User: The target is an Hpt domain protein from Bermanella.

Target sequence: MSSIDQHQMSELKEIMEDDFQDLIDTYLRDTERKLSDIQQALDAGDSQKVGELAHSLKGASANICALPLSELCATLERQGKSNDLQSSPQILQSIQTEYQSVKTALNQL

Starting minibinder: SMTKEEKRKKFREKIRELLEKVMKKFRSEEFDEENIDFYFEPFQLILQIISSVRKGEFGSAEEAFEKVAKMLQ

A model of the two together, with the target as the first chain:
Amino acid sequence: MSSIDQHQMSELKEIMEDDFQDLIDTYLRDTERKLSDIQQALDAGDSQKVGELAHSLKGASANICALPLSELCATLERQGKSNDLQSSPQILQSIQTEYQSVKTALNQL
Amino acid sequence: SMTKEEKRKKFREKIRELLEKVMKKFRSEEFDEENIDFYFEPFQLILQIISSVRKGEFGSAEEAFEKVAKMLQ
């Protein structure tokens, strides 16, 4: 159960050379901003915004081959779309934990 | 006729050039927060191209490459 598909990402790194670090830095910066935005939307009870932000992180995480993180974001997206945020704080905590694993794995490539 | 490994090497250079265009376009559009996100459909297709080339599926790779190239015009 790897946080990222290291084979796919190592291949991308070889092809992109110096640009790979820009890709990773952009993903990490964008994701940390969106996690903060999700927390703010949860605090405001804005389930539509939670769903929209989770959808964006789901796609972003899939694009860097972080499928466990993407699946957690899919769960939060469904909670937002269902207007049922009762378990969403716990899912966001799981997302933040998995994100740290993804961040560590990306920085070790 | 080229070997599979020679085809892979040639495709990797083409993929690199395509990725350089994606990154340049992404950076040039970064001033809007909605455009900072590099999660464009072109990038998803580039990952598919990389996988197809690894598997030796060069016809599928060329089709996807042409699609992405048109999207980046």
């Amino acid at each position: 159960m790897s946080s990222i598909d290291q084979h796919q990402m190592s291949e991308l790194k070889e092809i992109m050379e110096d640009d790979f670090q820009d890709l990773i830095d952009t993903y990490l910066r964008d994701t940390e901003r969106k996690l903060s935005d999700i927390q703010q939307a949860l605090d405001a009870g804005d389930s539509q915004k939670v769903g929209e932000l989770a959808h964006s992180l789901k796609g972003a995480s899939a694009n860097i081959c972080a499928l466990p993180l993407s699946e957690l974001c899919a769960t939060l997206e469904r909670q937002g779309k269902s207007n049922d945020l009762q378990s969403s704080p716990q899912i966001l905590q799981s997302i933040q934990t998995e994100y740290q694993s993804v961040k560590t794995a990306l920085n070790q490539l | 006729s080229m070997t599979k490994e020679e085809k892979r090497k040639k495709f990797r250079e083409k993929i690199r050039e395509l990725l350089e265009k994606v990154m340049k376009k992404f950076r040039s559009e970064e001033f809007d927060e909605e455009n900072i996100d590099f999660y464009f459909e072109p990038f998803q297709l580039i990952l598919q191209i990389i996988s197809s080339v690894r598997k030796g599926e060069f016809g599928s790779a060329e089709e996807a490459f042409e699609k992405v190239a048109k999207m980046l015009q």

All structures and binding effects here are predictions from modelled interfaces, not measurements.

In the binder, Arg16 packs against target Glu17 and forms a salt bridge with it. Is it correct to say that Arg16 to Val outperforms the starting design?

Model: Incorrect; it is predicted to underperform. Val16 touches target Ile15 instead, and the lost charge pairing may explain the drop. The starting design remains the template, the best so far, on which each new design is built.

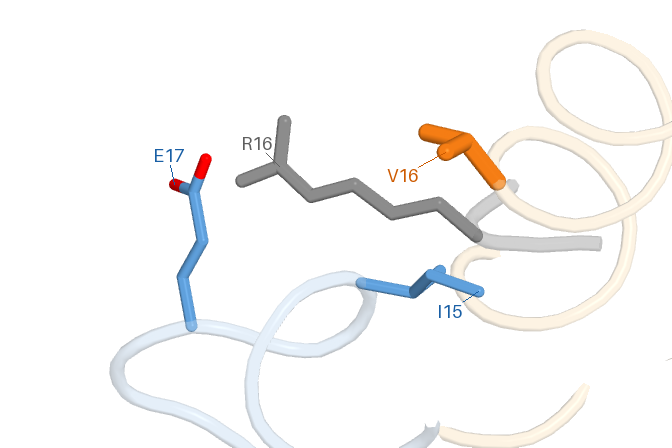
Arg16 to Val near target Ile15 and Glu17, with the old side chain gray, the new one orange and target residues blue. These views use one predicted model apiece and draw its polar contacts as dashes; only those that persist from model to model count as bonds in the text.

User: Would Phe38 to Glu with Phe43 to Trp mature affinity? Phe38 has no steady target contact, while Phe43 rests on target Leu23 and Asn63.

Model: No, predicted affinity erodes sharply, and the binder has no reliable placement. Tryptophan may be too bulky here, or glutamate may disturb the binder's fold; the effects can't be separated.

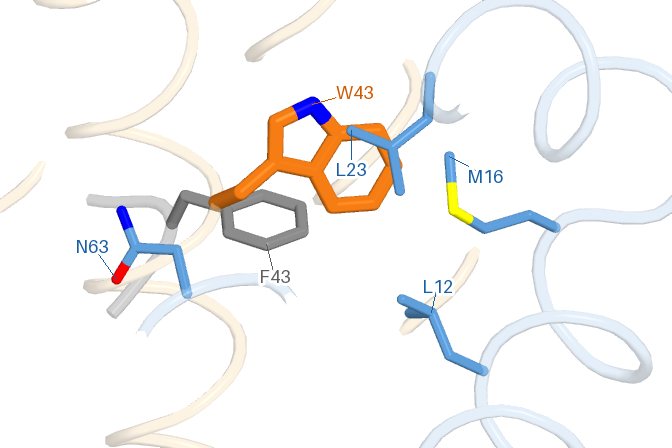
Phe43 to Trp, overlaid on the template's pose, with target Leu12, Met16, Leu23 and Asn63.

User: Phe26, in the binder's first helix, lies against target Thr26. Rate Phe26 to Ser: helps, hurts, or neutral?

Model: It hurts predicted binding, and the docking becomes uncertain. A small polar serine probably cannot replace the ring's nonpolar surface.

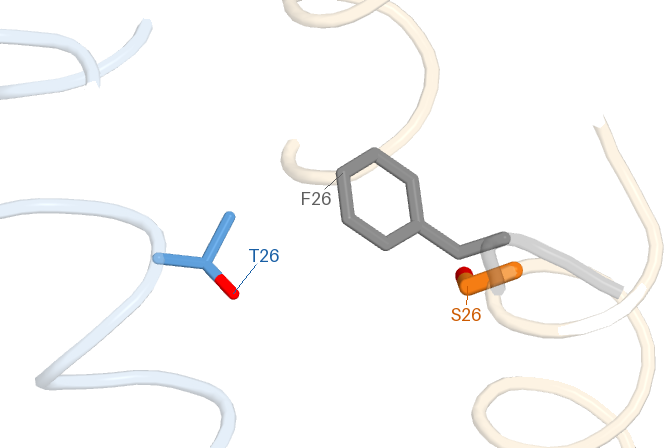
Phe26 to Ser beside target Thr26.

User: In the second helix, Phe43 touches target Leu23 and Asn63, and Ile50 touches target Glu11 and Ile15. Does Phe43 to Val with Ile50 to Tyr outperform the template?

Model: No, it is predicted to underperform. Val43 meets target Leu12 and Leu23, while Tyr50 keeps the old contacts and hydrogen-bonds to target Glu14. However, the binder shifts, and its Arg12 and Ile15 slip off target Ile15. That rearrangement may cost more than the new bond returns.

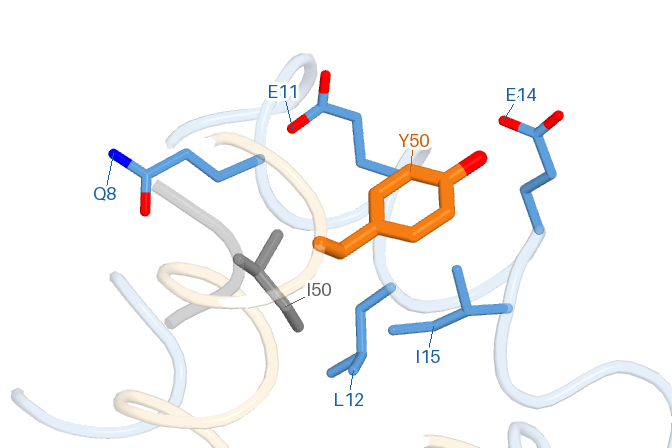
Ile50 to Tyr among target Glu11, Glu14 and Ile15.

User: Would Arg12 to Val with Ile50 to Val mature affinity? Both old residues touch target Ile15; Arg12 also pairs with target Glu14, and Ile50 meets target Glu11.

Model: No, computed affinity erodes, and no dependable pose emerges. Shortening both side chains may leave target Ile15 poorly covered.

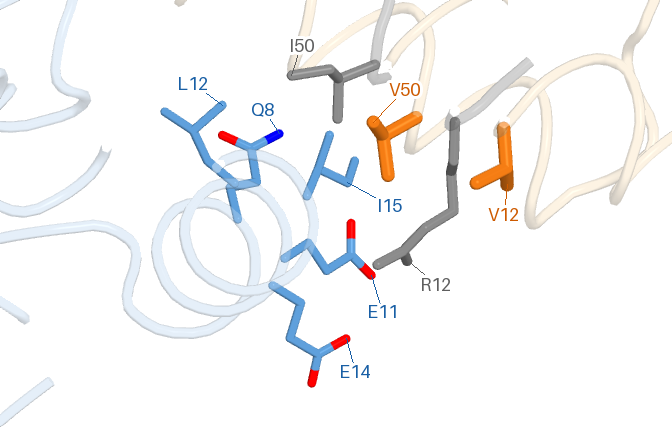
Arg12 to Val and Ile50 to Val around target Glu11, Glu14 and Ile15.

User: Ser51 only grazes target Gln8. How does Ser51 to Phe rate?

Model: It hurts badly in the prediction, leaving the binder's position unresolved. There may be no room for a ring so near the target's first helix.

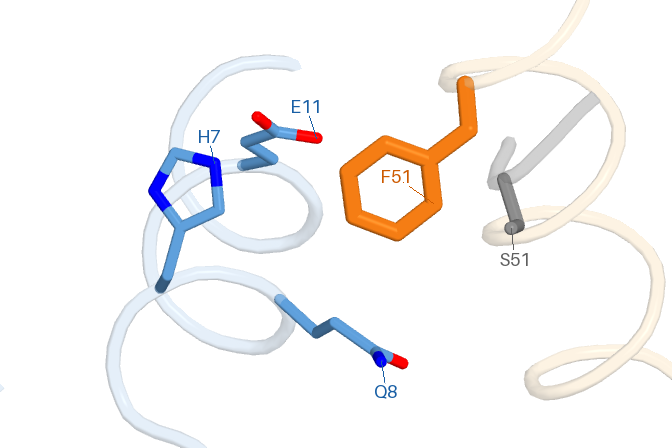
Ser51 to Phe near target His7, Gln8 and Glu11.

User: Does Phe38 to Met with Phe43 to His outperform the template? Phe38 lacks a steady target partner, and Phe43 contacts target Leu23 and Asn63.

Model: No, it is predicted to underperform by a wide margin, with no convincing docking. Polar histidine may suit target Leu23 poorly, although losing Phe38 could also be responsible.

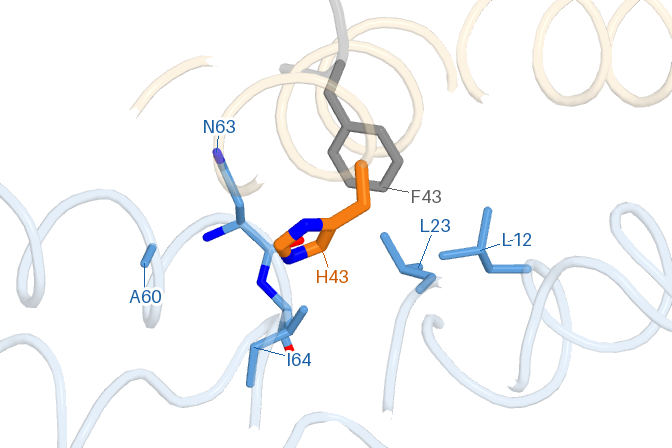
Phe43 to His, overlaid on the template's pose, with target Leu23, Asn63 and Ile64.

User: Would Phe43 to Ile alone, at that same contact with target Leu23 and Asn63, be affinity-maturing?

Model: Yes, it matures predicted affinity, and this design becomes the template. Ile43 keeps target Leu23 but leaves Asn63, and binder Ile36 now reaches target Thr26, though binder Arg12 and Arg54 lose some packing. A compact hydrophobic side chain may let the helix settle better. Valine did not bring this gain, but it came with Tyr50.

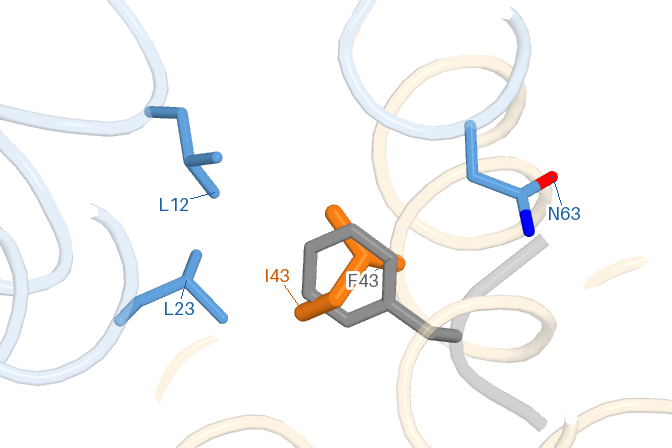
Phe43 to Ile with target Leu12, Leu23 and Asn63.

User: Rate Phe31 to Tyr, Phe40 to Glu and Glu41 to Asn together. Phe31, in a loop, has no steady target contact, Phe40 sits against target Leu23, Thr26 and Tyr27, and Glu41 brushes target Asn63.

Model: They hurt predicted binding severely, and the complex is no longer well defined. Burying a charge at position 40 is the likeliest cause, though it isn't isolated.

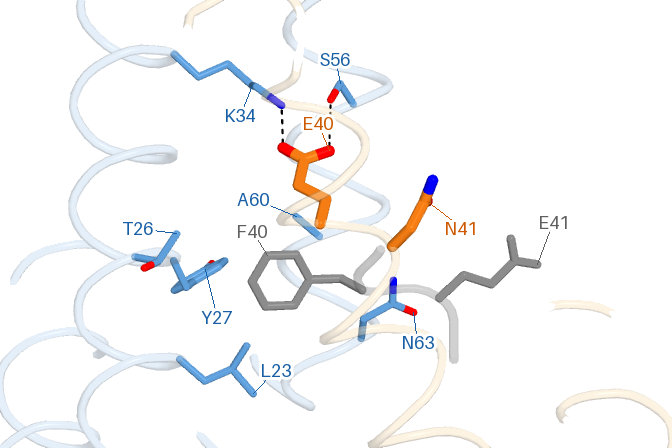
Phe40 to Glu and Glu41 to Asn near target Leu23, Thr26, Tyr27 and Asn63.

User: Leu19 nestles among target Leu12, Ile15 and Met16. Is it correct that Leu19 to Val outperforms the template?

Model: Incorrect; predicted performance is on par, so the template keeps leucine. Val19 reaches only target Met16, and binder Phe26 loses target Leu23. Binder Asp37 also moves away from the like-charged target Asp30, which may offset the thinner packing.

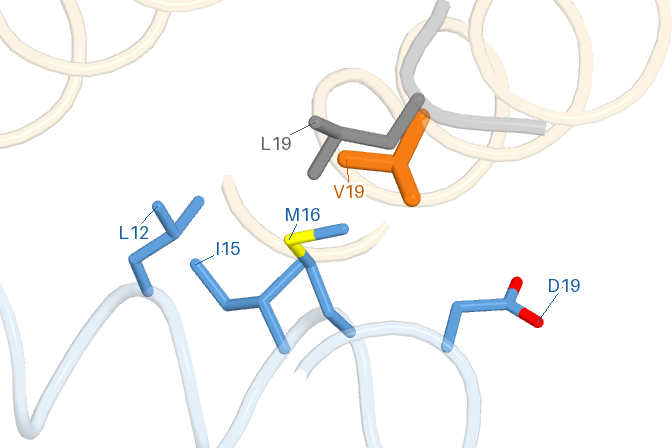
Leu19 to Val facing target Leu12, Ile15 and Met16.

User: Would Arg16 to Lys, Phe31 to Ser and Gln44 to Val mature affinity? Arg16 now touches target Ile15, hydrogen-bonds to the target's Met16 backbone and pairs with its Glu17. Phe31 has no steady partner, and Gln44 leans on target Asn63.

Model: No, modelled affinity erodes steeply. Lys16 keeps the packing and salt bridge but loses the hydrogen bond, Ser31 stays clear of the target, and Val44 still meets target Asn63. Binder Phe26 loses target Leu23, and binder Phe40 trades target Thr26 for Ala60. These modest changes don't explain so large a fall.

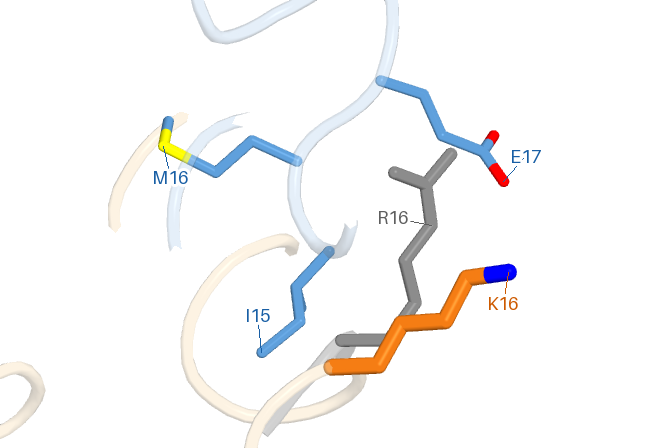
Arg16 to Lys beside target Ile15, Met16 and Glu17.

User: Arg12 now only skims target Ile15, while Phe40 contacts target Leu23, Thr26 and Tyr27. Rate Arg12 to Phe with Phe40 to Leu.

Model: The pair helps predicted binding and joins the template. Phe12 packs against target Ile15, and Leu40 moves onto target Ala60, Asn63 and Ile64. Binder Phe31 gains target Thr26, and binder Glu34 makes a backbone hydrogen bond with target Lys34. Binder Asp37 shifts to target Gly59, giving up its bonds to Lys34 and Ser56 but escaping Asp30. Better nonpolar fit plausibly drives the gain, though neither substitution can be credited alone.

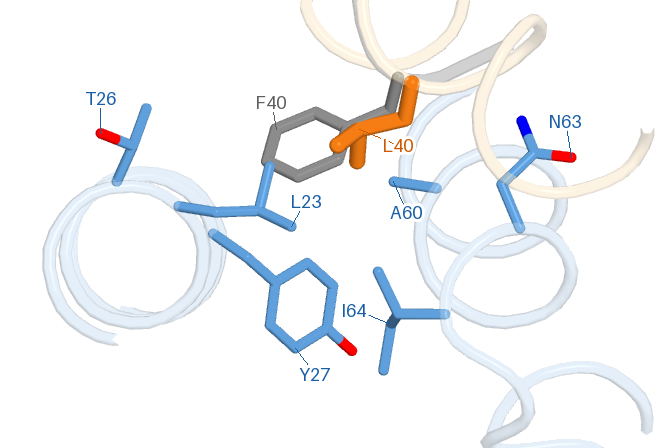
Phe40 to Leu among target Leu23, Thr26, Tyr27, Ala60, Asn63 and Ile64.

User: Arg27 forms salt bridges with target Asp19 and Asp22, and Gln44 touches target Asn63. Does Arg27 to Lys with Gln44 to Arg outperform the template?

Model: No, it is predicted to underperform. Lys27 keeps the bridges and packs against target Asp22, and Arg44 still touches target Asn63, but binder Glu34 loses its backbone bond. Arginine's broad charged group may suit the aspartates better, though the contacts leave the cause unclear.

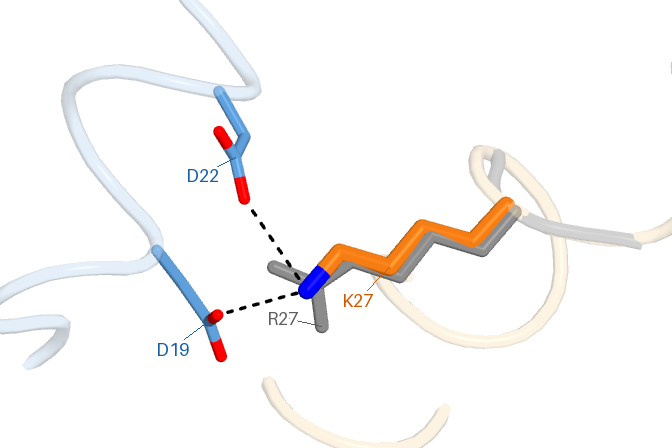
Arg27 to Lys opposite target Asp19 and Asp22.

User: Would Leu19 to Arg, Leu40 to Ser and Ile43 to Thr mature affinity? Leu19 covers target Leu12, Ile15 and Met16, Leu40 covers target Ala60, Asn63 and Ile64, and Ile43 meets target Leu23.

Model: No, expected affinity erodes drastically, with no trustworthy pose. Charged or polar groups at these largely hydrophobic contacts probably cost too much to bury.

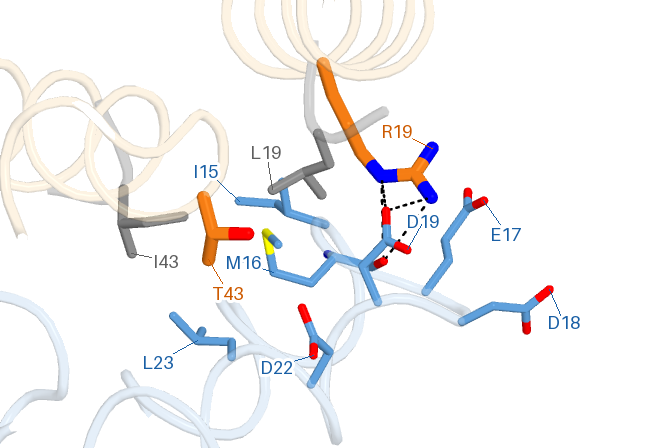
Leu19 to Arg and Ile43 to Thr near target Ile15, Met16 and Leu23.

User: Rate Glu6 to Ala, Arg54 to Lys and Phe65 to Val. Arg54 packs against target Glu11 and pairs with its charge; the others make no steady target contact.

Model: Together they help predicted binding and are carried forward. Lys54 keeps arginine's contacts, while Ala6 and Val65 stay off the interface. Binder Arg16 actually loses its bonds to target Glu17 and the Ile15 backbone, and binder Ile50 loses target Glu11. The contacts don't account for the gain, which might arise within the binder.

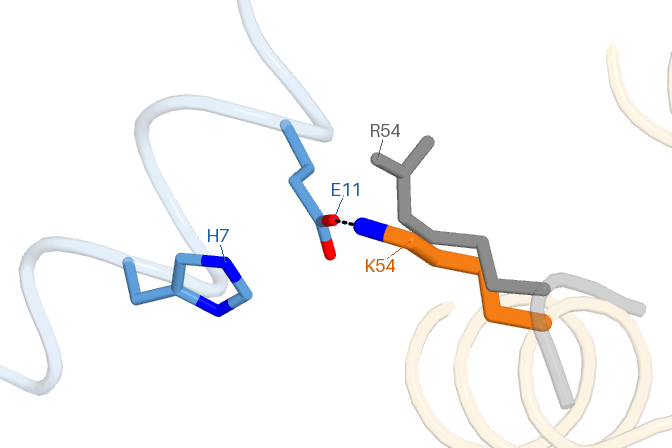
Arg54 to Lys near target His7 and Glu11.

User: Does Leu19 to Val with Ser52 to Ala outperform this template? Leu19 still touches target Leu12, Ile15 and Met16, and Ser52 has no steady target contact.

Model: No, it is predicted to underperform greatly. Val19 again keeps only target Met16, and Ala52 makes no steady contact, although binder Ile50 gains target Leu12 and binder Lys54 hydrogen-bonds to target His7. Since valine was neutral earlier, either Ala52 is costly or this template depends more on leucine's reach.

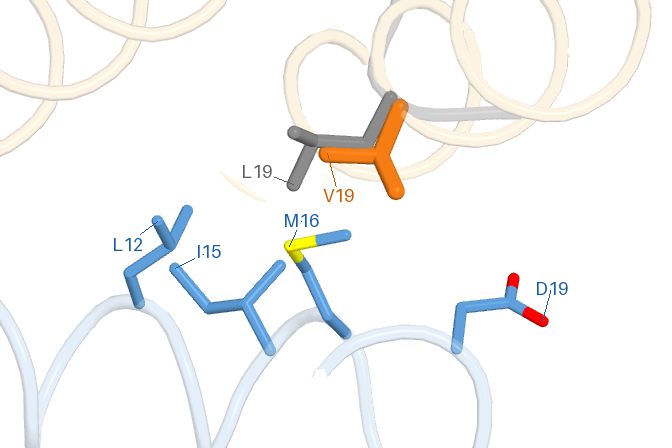
Leu19 to Val with target Leu12, Ile15 and Met16.

User: Which design is best overall, and what does this target want?

Model: The best carries Glu6 to Ala, Arg12 to Phe, Phe40 to Leu, Phe43 to Ile, Arg54 to Lys and Phe65 to Val. It is predicted to bind far better than the start, with a confidently modelled interface.

Its sequence is: SMTKEAKRKKFFEKIRELLEKVMKKFRSEEFDEENIDFYLEPIQLILQIISSVKKGEFGSAEEAVEKVAKMLQ

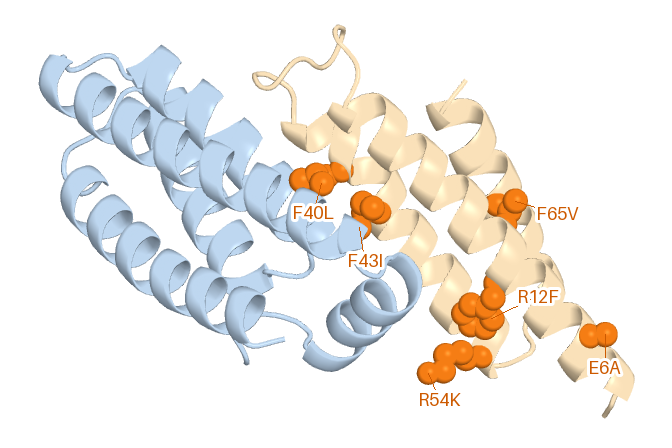
The final complex, with the target pale blue, the binder pale orange and side chains changed from the start as orange spheres.

The predictions favor a hydrophobic face across the binder's first two helices. Its Phe12, Ile15, Leu19 and Ile50 surround target Ile15, and its Leu47 meets target Leu12. Binder Met23, Phe26 and Ile43 cover target Leu23, while binder Leu40 fits against target Ala60 and Ile64. Medium aliphatic side chains are favored at 40 and 43, and rings at 12 and 26.

At the edges, they favor positive binder residues facing target acids: Arg27 opposite Asp19 and Asp22, and Lys54 opposite Glu11. Binder Arg16 also seems worth keeping, though its salt bridge proves dispensable.

They disfavor serine at 26 and a bulky ring at 51. From combined substitutions, and so less certainly, they also disfavor polar or charged residues at 19, 40 and 43, shrinking 12 and 50 together, and replacing Phe38.